The target is a NodB homology domain-containing protein from unclassified Chloroflexota.

Target sequence: MGGRLDPAVEIVQWLIDHDVHATLFPTGKAGTTTTEGRAALELAALRPDLFAIGNHSWHHPDFTTLSAAQMADQLRSSDDAIRDLIGMPTTPWFRPPYGAWTYDVRVGVGAAGWSRLVMWDVDTLDWKSTADGGPTADDIVTKVISRAQGGSIVLMHLGGWHTLEALPDLLAGLQSRGLTPVTLAEMQGT

Starting nanobody, numbered sequentially: QVQLVETGGGLVQAGGSLRLSCAASGNTFSLSLMGWYRQAPGKQRELVAAINIFGYPSYADSVQGRFTISRDNAKNAVYLQMNSLTPEDTAVYFCNAEKWGLIMDDNGEQYWGQGTQVTVSS

In silico complex, binder last:
Amino acid sequence: MGGRLDPAVEIVQWLIDHDVHATLFPTGKAGTTTTEGRAALELAALRPDLFAIGNHSWHHPDFTTLSAAQMADQLRSSDDAIRDLIGMPTTPWFRPPYGAWTYDVRVGVGAAGWSRLVMWDVDTLDWKSTADGGPTADDIVTKVISRAQGGSIVLMHLGGWHTLEALPDLLAGLQSRGLTPVTLAEMQGT
Amino acid sequence: QVQLVETGGGLVQAGGSLRLSCAASGNTFSLSLMGWYRQAPGKQRELVAAINIFGYPSYADSVQGRFTISRDNAKNAVYLQMNSLTPEDTAVYFCNAEKWGLIMDDNGEQYWGQGTQVTVSS
């Protein structure tokens, strides 16, 4: 989460109400300095059995442009702020802003304690409004149900324009395919 | 299994250029990093350059600005253009590739070529 957060609390509450497991990748800035971000993380922290928290940097810079020291500053600032707010660590999960990584990025974040660089194989593009050519809720459901497999990682945003609307049909579709949402920790057996 | 074959090594004068090529064959659709390491006599193998599946490169400090890595994903090939060579660049150069995964760490499955000699004379 790094941008629009209007639906974030409602999305997290829906996941809780339906016992859906997920991993959240907040930026420290959005997650700890905005009303909506703070409320969403505080709500998720009531259910640590459903949610793991990963690191998406402090303010979403392109890590391919950062020194190792700058990478560590981004990661630790975000982790400290999130732990201060909700008592949950973000180690070892890092998702690179923009999906941008190099060998140096992986080594740098790993050296700072974030040894798991997390990408995705199904991109919902739910951050993009329909007015700007983004997907409808039905488009999101169709894409995920047609592409997801066991071991898939589906990228969705707590600020997505049609994300909340898509969730009921998405969950039903995953269940009909025998696919169960889990945290990254559960997927790796941790 | 993935097999890596290097070409383009040889003898070159200081200040000269060489282009190394490495072609991957076998089950190659999942290579997240490809790159080059080198090992000079009496030294440990070191990273020279690496490039991920999206084309984002990394370089050792000693070669930055002189070497350029590129990859052709359709051919599962990686290339190293080496310019302004010095005798300190003399080494066996090894092609390397790493298997892709959605969650990456330093323990990913790696593949190595047999190496190609680059010799830079003064």

All structures and binding effects here are computed predictions, not measurements.

## Design 1: position 54

The swap is phenylalanine 54 to leucine, in CDR2, where the ring rests against target Met119. For this variant, predicted affinity holds roughly steady, and the starting design remains the current lead. Leucine makes no lasting contact, suggesting that the ring contributes little.

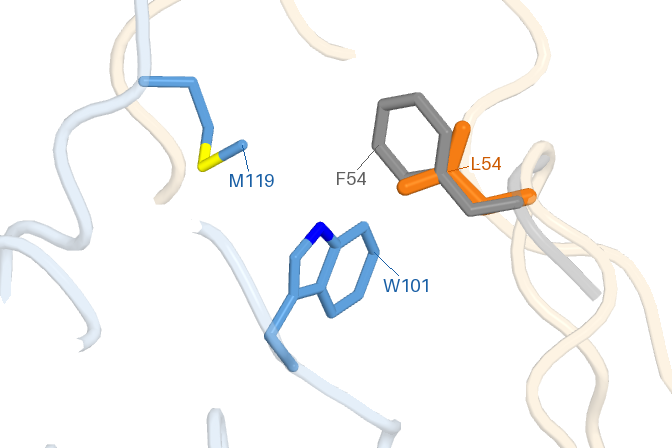
Phenylalanine 54 to leucine near target Trp101 and Met119, with the old side chain gray, the new orange and the target blue. Dashes in these pictures mark polar contacts in a single prediction; a bond that most other predictions lack is treated as absent in the text.

## Design 2: positions 52 and 58

In CDR2, asparagine 52 goes to leucine and serine 58 to valine. Asparagine hydrogen-bonds to target Trp101's backbone, and serine to target Thr102, Tyr103 and Asp104. Per the model, binding drops sharply, so the lead stays. No reliable complex emerges, plausibly because neither hydrocarbon side chain can make those bonds.

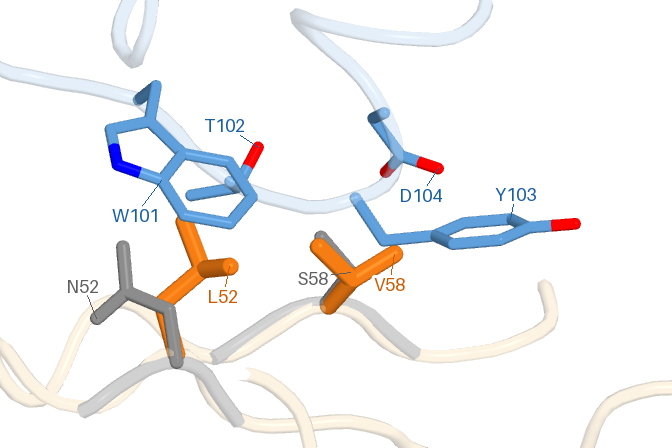
Asparagine 52 to leucine and serine 58 to valine, overlaid on the earlier pose beside target Trp101 through Asp104.

## Design 3: position 106

Aspartate 106 to valine changes a CDR3 residue that forms a salt bridge with target Arg106. The swap weakens the predicted interaction and is dropped. Valine finds no steady partner, and binder Tyr56 leaves target Ala100. Giving up the bridge with nothing in return may be the cost.

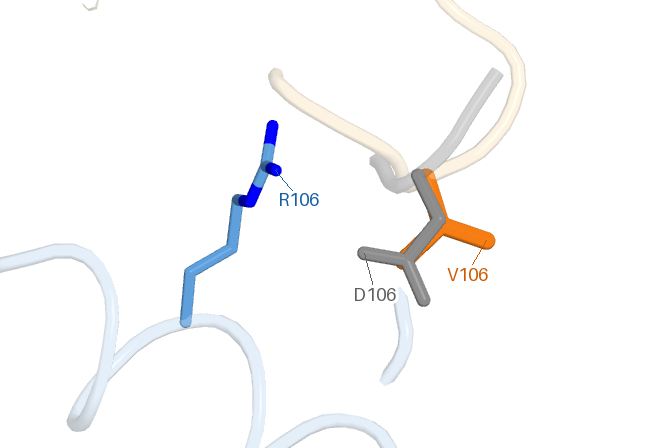
Aspartate 106 to valine beside target Arg106.

## Design 4: position 102

Next is leucine 102 to histidine, in CDR3. Leucine pairs backbones with target Met119 and lies against target Trp120, Asp121, Ser152 and Ile153. Predicted affinity improves, making this the current lead. Histidine keeps the backbone bond and touches Asp121 and Ile153, but these contacts do not explain the gain.

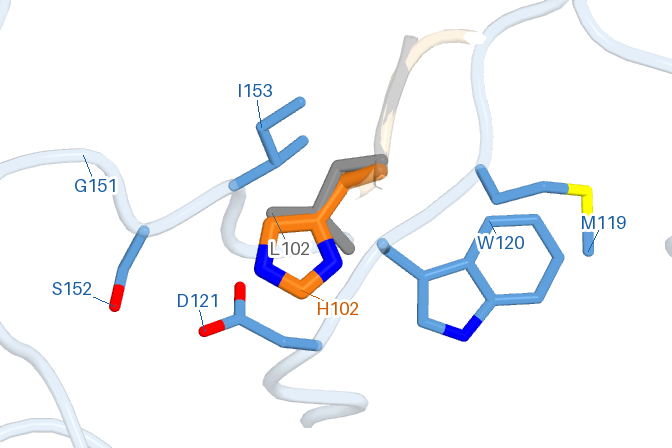
Leucine 102 to histidine among target Met119, Trp120, Asp121 and Ile153.

## Design 5: positions 52 and 102

Asparagine 52 to phenylalanine comes with histidine 102 to arginine. The old residues bond to the backbones of target Trp101 and Met119, respectively. Modelled binding falls far below the lead, and both swaps are discarded. The model cannot place the binder confidently; losing asparagine's bond or accommodating larger side chains could be responsible.

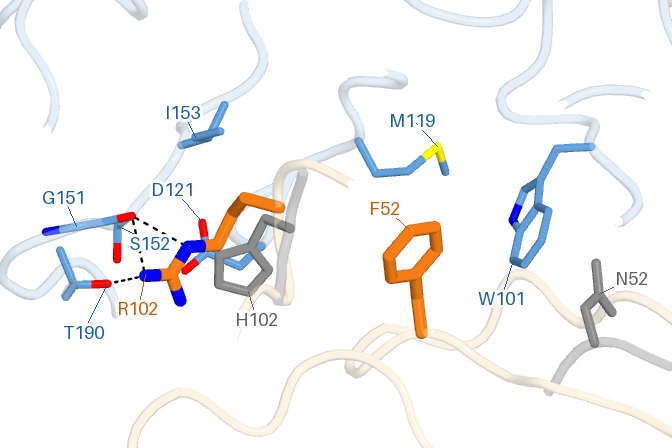
Asparagine 52 to phenylalanine and histidine 102 to arginine near target Trp101, Met119 and Asp121.

## Design 6: positions 103 and 104

In CDR3, isoleucine 103 goes to leucine and methionine 104 to glutamine. Isoleucine sits against target Arg116 and Ile153, while methionine touches target Trp101 and pairs backbones with target Leu117. The pair greatly weakens the predicted interaction and is dropped. No dependable pose results. Polar glutamine may suit these hydrophobic neighbors poorly, or leucine's different branching may spoil the fit.

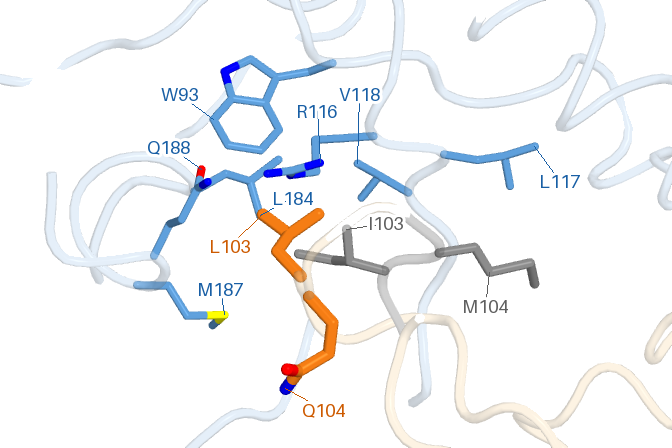
Isoleucine 103 to leucine and methionine 104 to glutamine near target Arg116, Leu117 and Val118.

## Design 7: positions 105 and 108

These CDR3 swaps are aspartate 105 to threonine and glycine 108 to proline. Aspartate forms a salt bridge with target Arg116; glycine has no stable contact. Predicted affinity improves, and both join the current lead. Threonine still leans on Arg116, proline grazes target Arg106, and binder Trp100 reaches target Met119. The bridge appears dispensable, and proline may steady the loop, though neither swap is tested alone.

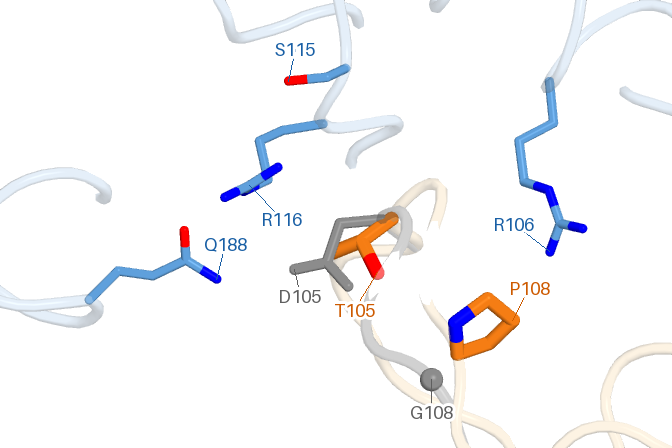
Aspartate 105 to threonine and glycine 108 to proline near target Arg106 and Arg116.

## Design 8: positions 100 and 106

In CDR3, tryptophan 100 goes to arginine and aspartate 106 to valine. Tryptophan contacts target Met119, while aspartate now only brushes target Ser115. Per the model, binding falls steeply, so the lead stays. Arginine finds no stable partner, valine skims target Gly110 and Ser115, and binder Asn52 loses its packing against target Trp101. The missing aromatic surface may matter, but valine also fared poorly alone.

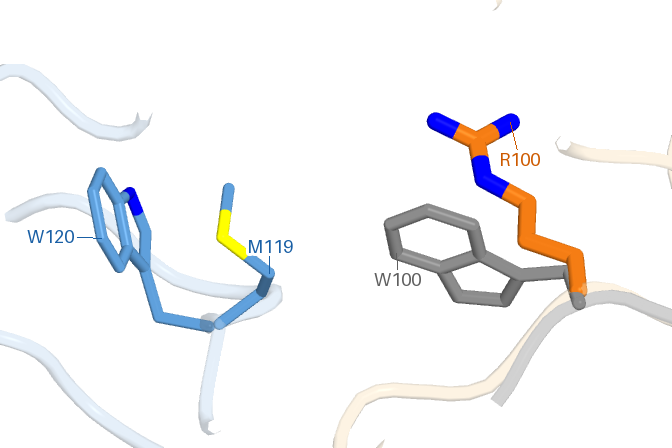
Tryptophan 100 to arginine near target Met119 and Trp120.

## Design 9: positions 33 and 56

Leucine 33 to methionine, in CDR1, accompanies tyrosine 56 to histidine, in CDR2. Leucine rests against target Trp101 and Tyr103; tyrosine grazes target Trp101 and Thr102. The swaps greatly weaken the predicted interaction and are dropped. Both new residues keep those partners, but binder Ser58 loses a hydrogen bond to target Asp104, and binder Met104 leaves target Met119. The binder may sit slightly differently, though the contacts hardly explain so large a loss.

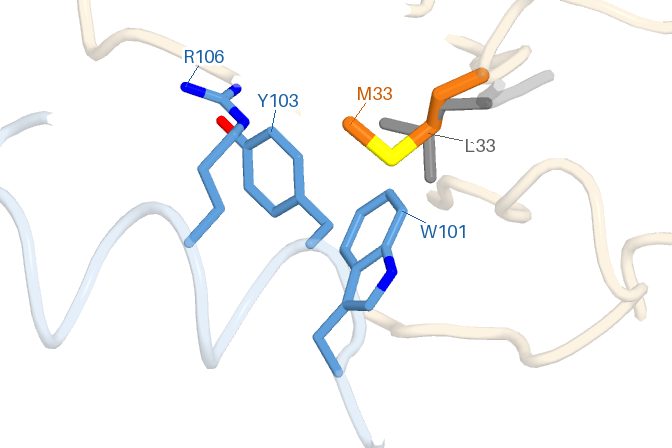
Leucine 33 to methionine beside target Trp101, Tyr103 and Arg106.

## Design 10: positions 33 and 108

Here leucine 33 goes to arginine and proline 108 to asparagine. Leucine meets the rings of target Trp101 and Tyr103, and proline lightly touches target Arg106. Predicted affinity declines sharply, leaving the lead unchanged. No trustworthy complex forms. A positive charge near Arg106 may be unwelcome, and losing proline may loosen CDR3.

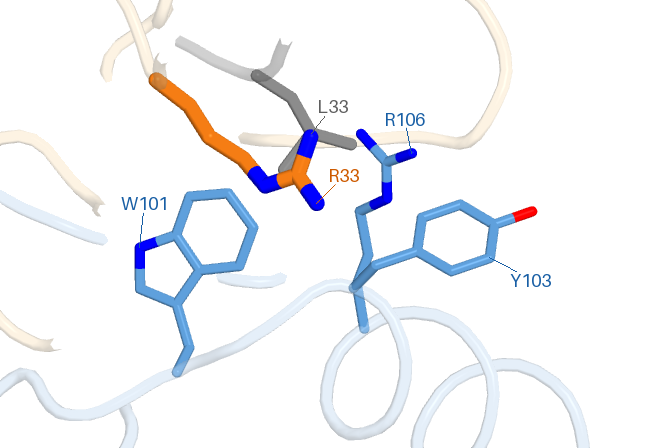
Leucine 33 to arginine beside target Trp101, Tyr103 and Arg106.

## Design 11: positions 57 and 106

The swaps are proline 57 to valine, in CDR2, and aspartate 106 to proline. The old residues just graze target Thr102 and Ser115, respectively. Modelled binding moves upward, making this the current lead. Valine's contact stays light, proline settles against Ser115, and binder Tyr56 reaches target Thr64. With aspartate's salt bridge already gone, proline may add packing and rigidity cheaply, although valine could share the credit.

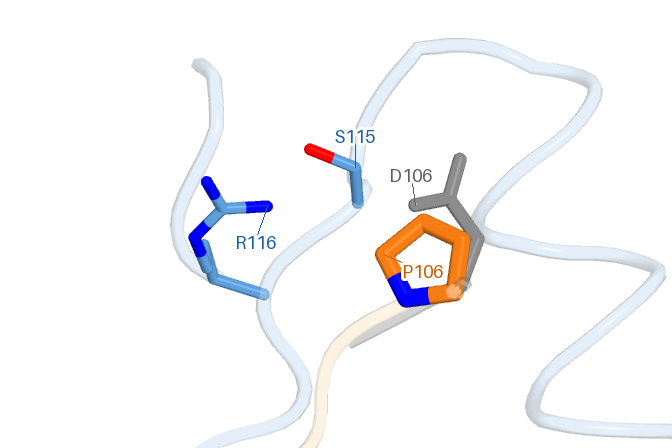
Aspartate 106 to proline beside target Ser115 and Arg116.

## Design 12: positions 98 and 102

In CDR3, glutamate 98 goes to tyrosine and histidine 102 to tryptophan. Glutamate forms a salt bridge with target Arg106; histidine touches target Asp121 and Ile153. The pair greatly weakens the predicted interaction and is discarded. Tyrosine offers Arg106 only a hydrogen bond. Tryptophan keeps the backbone bond to target Met119 but trades Ile153 for target Trp120, while binder Trp100 and Met104 both leave Met119. Lost charge pairing or added bulk could be responsible.

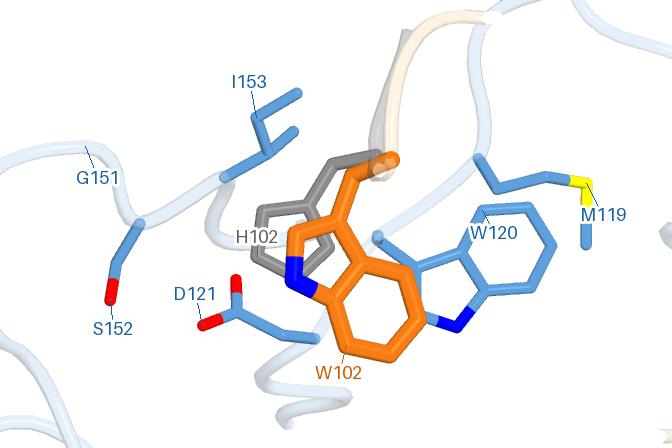
Histidine 102 to tryptophan among target Met119, Trp120, Asp121 and Ile153.

## Design 13: position 102

Histidine 102 to isoleucine replaces the residue bonded to target Met119's backbone and touching target Asp121 and Ile153. Predicted affinity holds about steady, so histidine stays. Isoleucine preserves those contacts and adds target Trp120. Fit probably matters more than polarity here, though the contacts do not reveal why leucine fares worse.

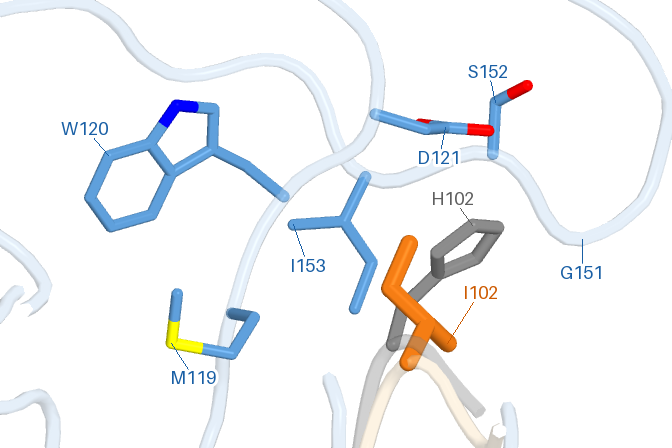
Histidine 102 to isoleucine among target Met119, Trp120, Asp121 and Ile153.

## Design 14: positions 31 and 104

Leucine 31 to phenylalanine, in CDR1, comes with methionine 104 to leucine. Leucine 31 has no regular partner; methionine touches target Trp101, Leu117 and Met119. Per the model, binding rises, and this becomes the current lead. Phenylalanine makes no steady contact either, while Leu104 keeps Trp101 and the backbone bond to Leu117. Binder Ser32 now meets Trp101, binder Trp100 shifts from Met119 to target Asp121, and binder His102 bonds to target Gly151's backbone. Either swap may help seat the loops.

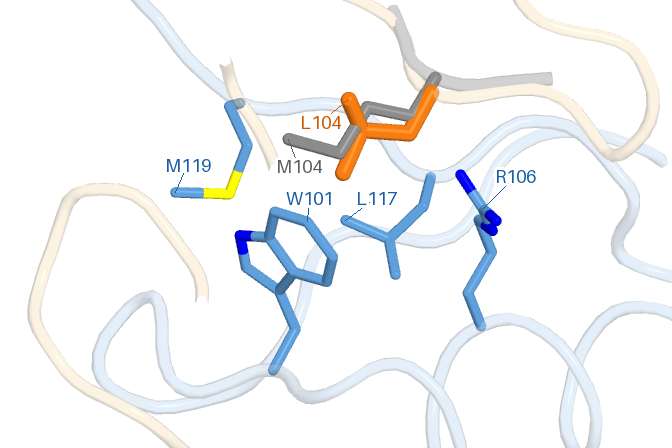
Methionine 104 to leucine among target Trp101, Leu117 and Met119.

## Design 15: positions 52 and 103

Asparagine 52 and isoleucine 103 each go to valine. Asparagine bonds to target Trp101's backbone, and isoleucine lies against target Arg116 and Ile153. The swaps greatly weaken the predicted interaction and are dropped. Val52 touches Trp101 without the bond, Val103 trades Ile153 for target Val118, and binder Ser58 loses its bonds to target Asp104. A loosened CDR2 hydrogen-bond network is a plausible cause, as is the shorter reach at 103.

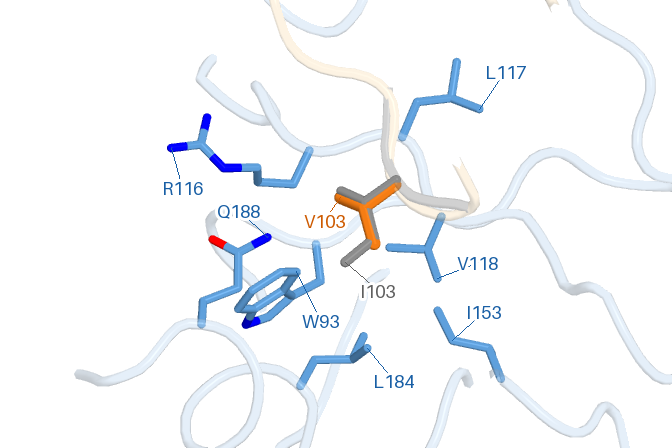
Isoleucine 103 to valine among target Arg116, Val118 and Ile153.

## What the target wants

The best overall is design 14, predicted to bind far better than the start, with a confidently modelled interface. It carries Phe31, Val57, His102, Leu104, Thr105, Pro106 and Pro108.

Final sequence: QVQLVETGGGLVQAGGSLRLSCAASGNTFSFSLMGWYRQAPGKQRELVAAINIFGYVSYADSVQGRFTISRDNAKNAVYLQMNSLTPEDTAVYFCNAEKWGHILTPNPEQYWGQGTQVTVSS

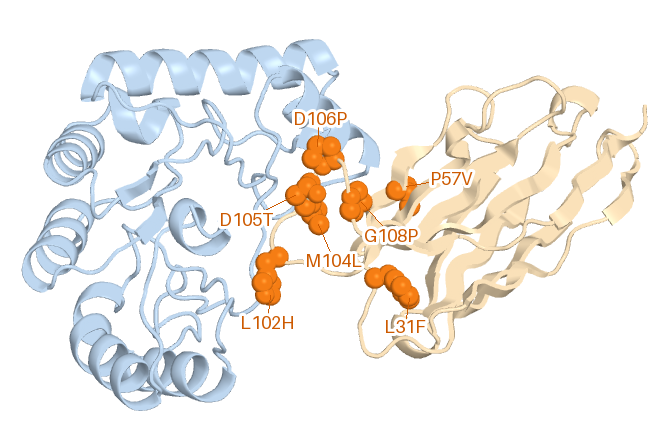
The final complex, with the target pale blue, the binder pale orange and changed side chains as orange spheres.

Around target Trp101 through Arg106, the predictions favor binder Leu33 against the aromatic rings, small hydrogen-bonding side chains at Asn52 and Ser58, and Glu98's negative charge opposite target Arg106.

Along the target loop from Ser115 to Asp121, they favor backbone pairing through binder positions 102 and 104, with histidine or isoleucine at 102, isoleucine at 103 and hydrophobic leucine at 104. Nearby, tryptophan at 100, threonine at 105 and prolines at 106 and 108 suit the modelled complex.

The predictions disfavor valine at 106, hydrophobic replacements at 52 or 58, arginine at 33, 100 or 102, tyrosine at 98, tryptophan at 102 and glutamine at 104. Only the first is tested alone, so the other warnings remain tentative.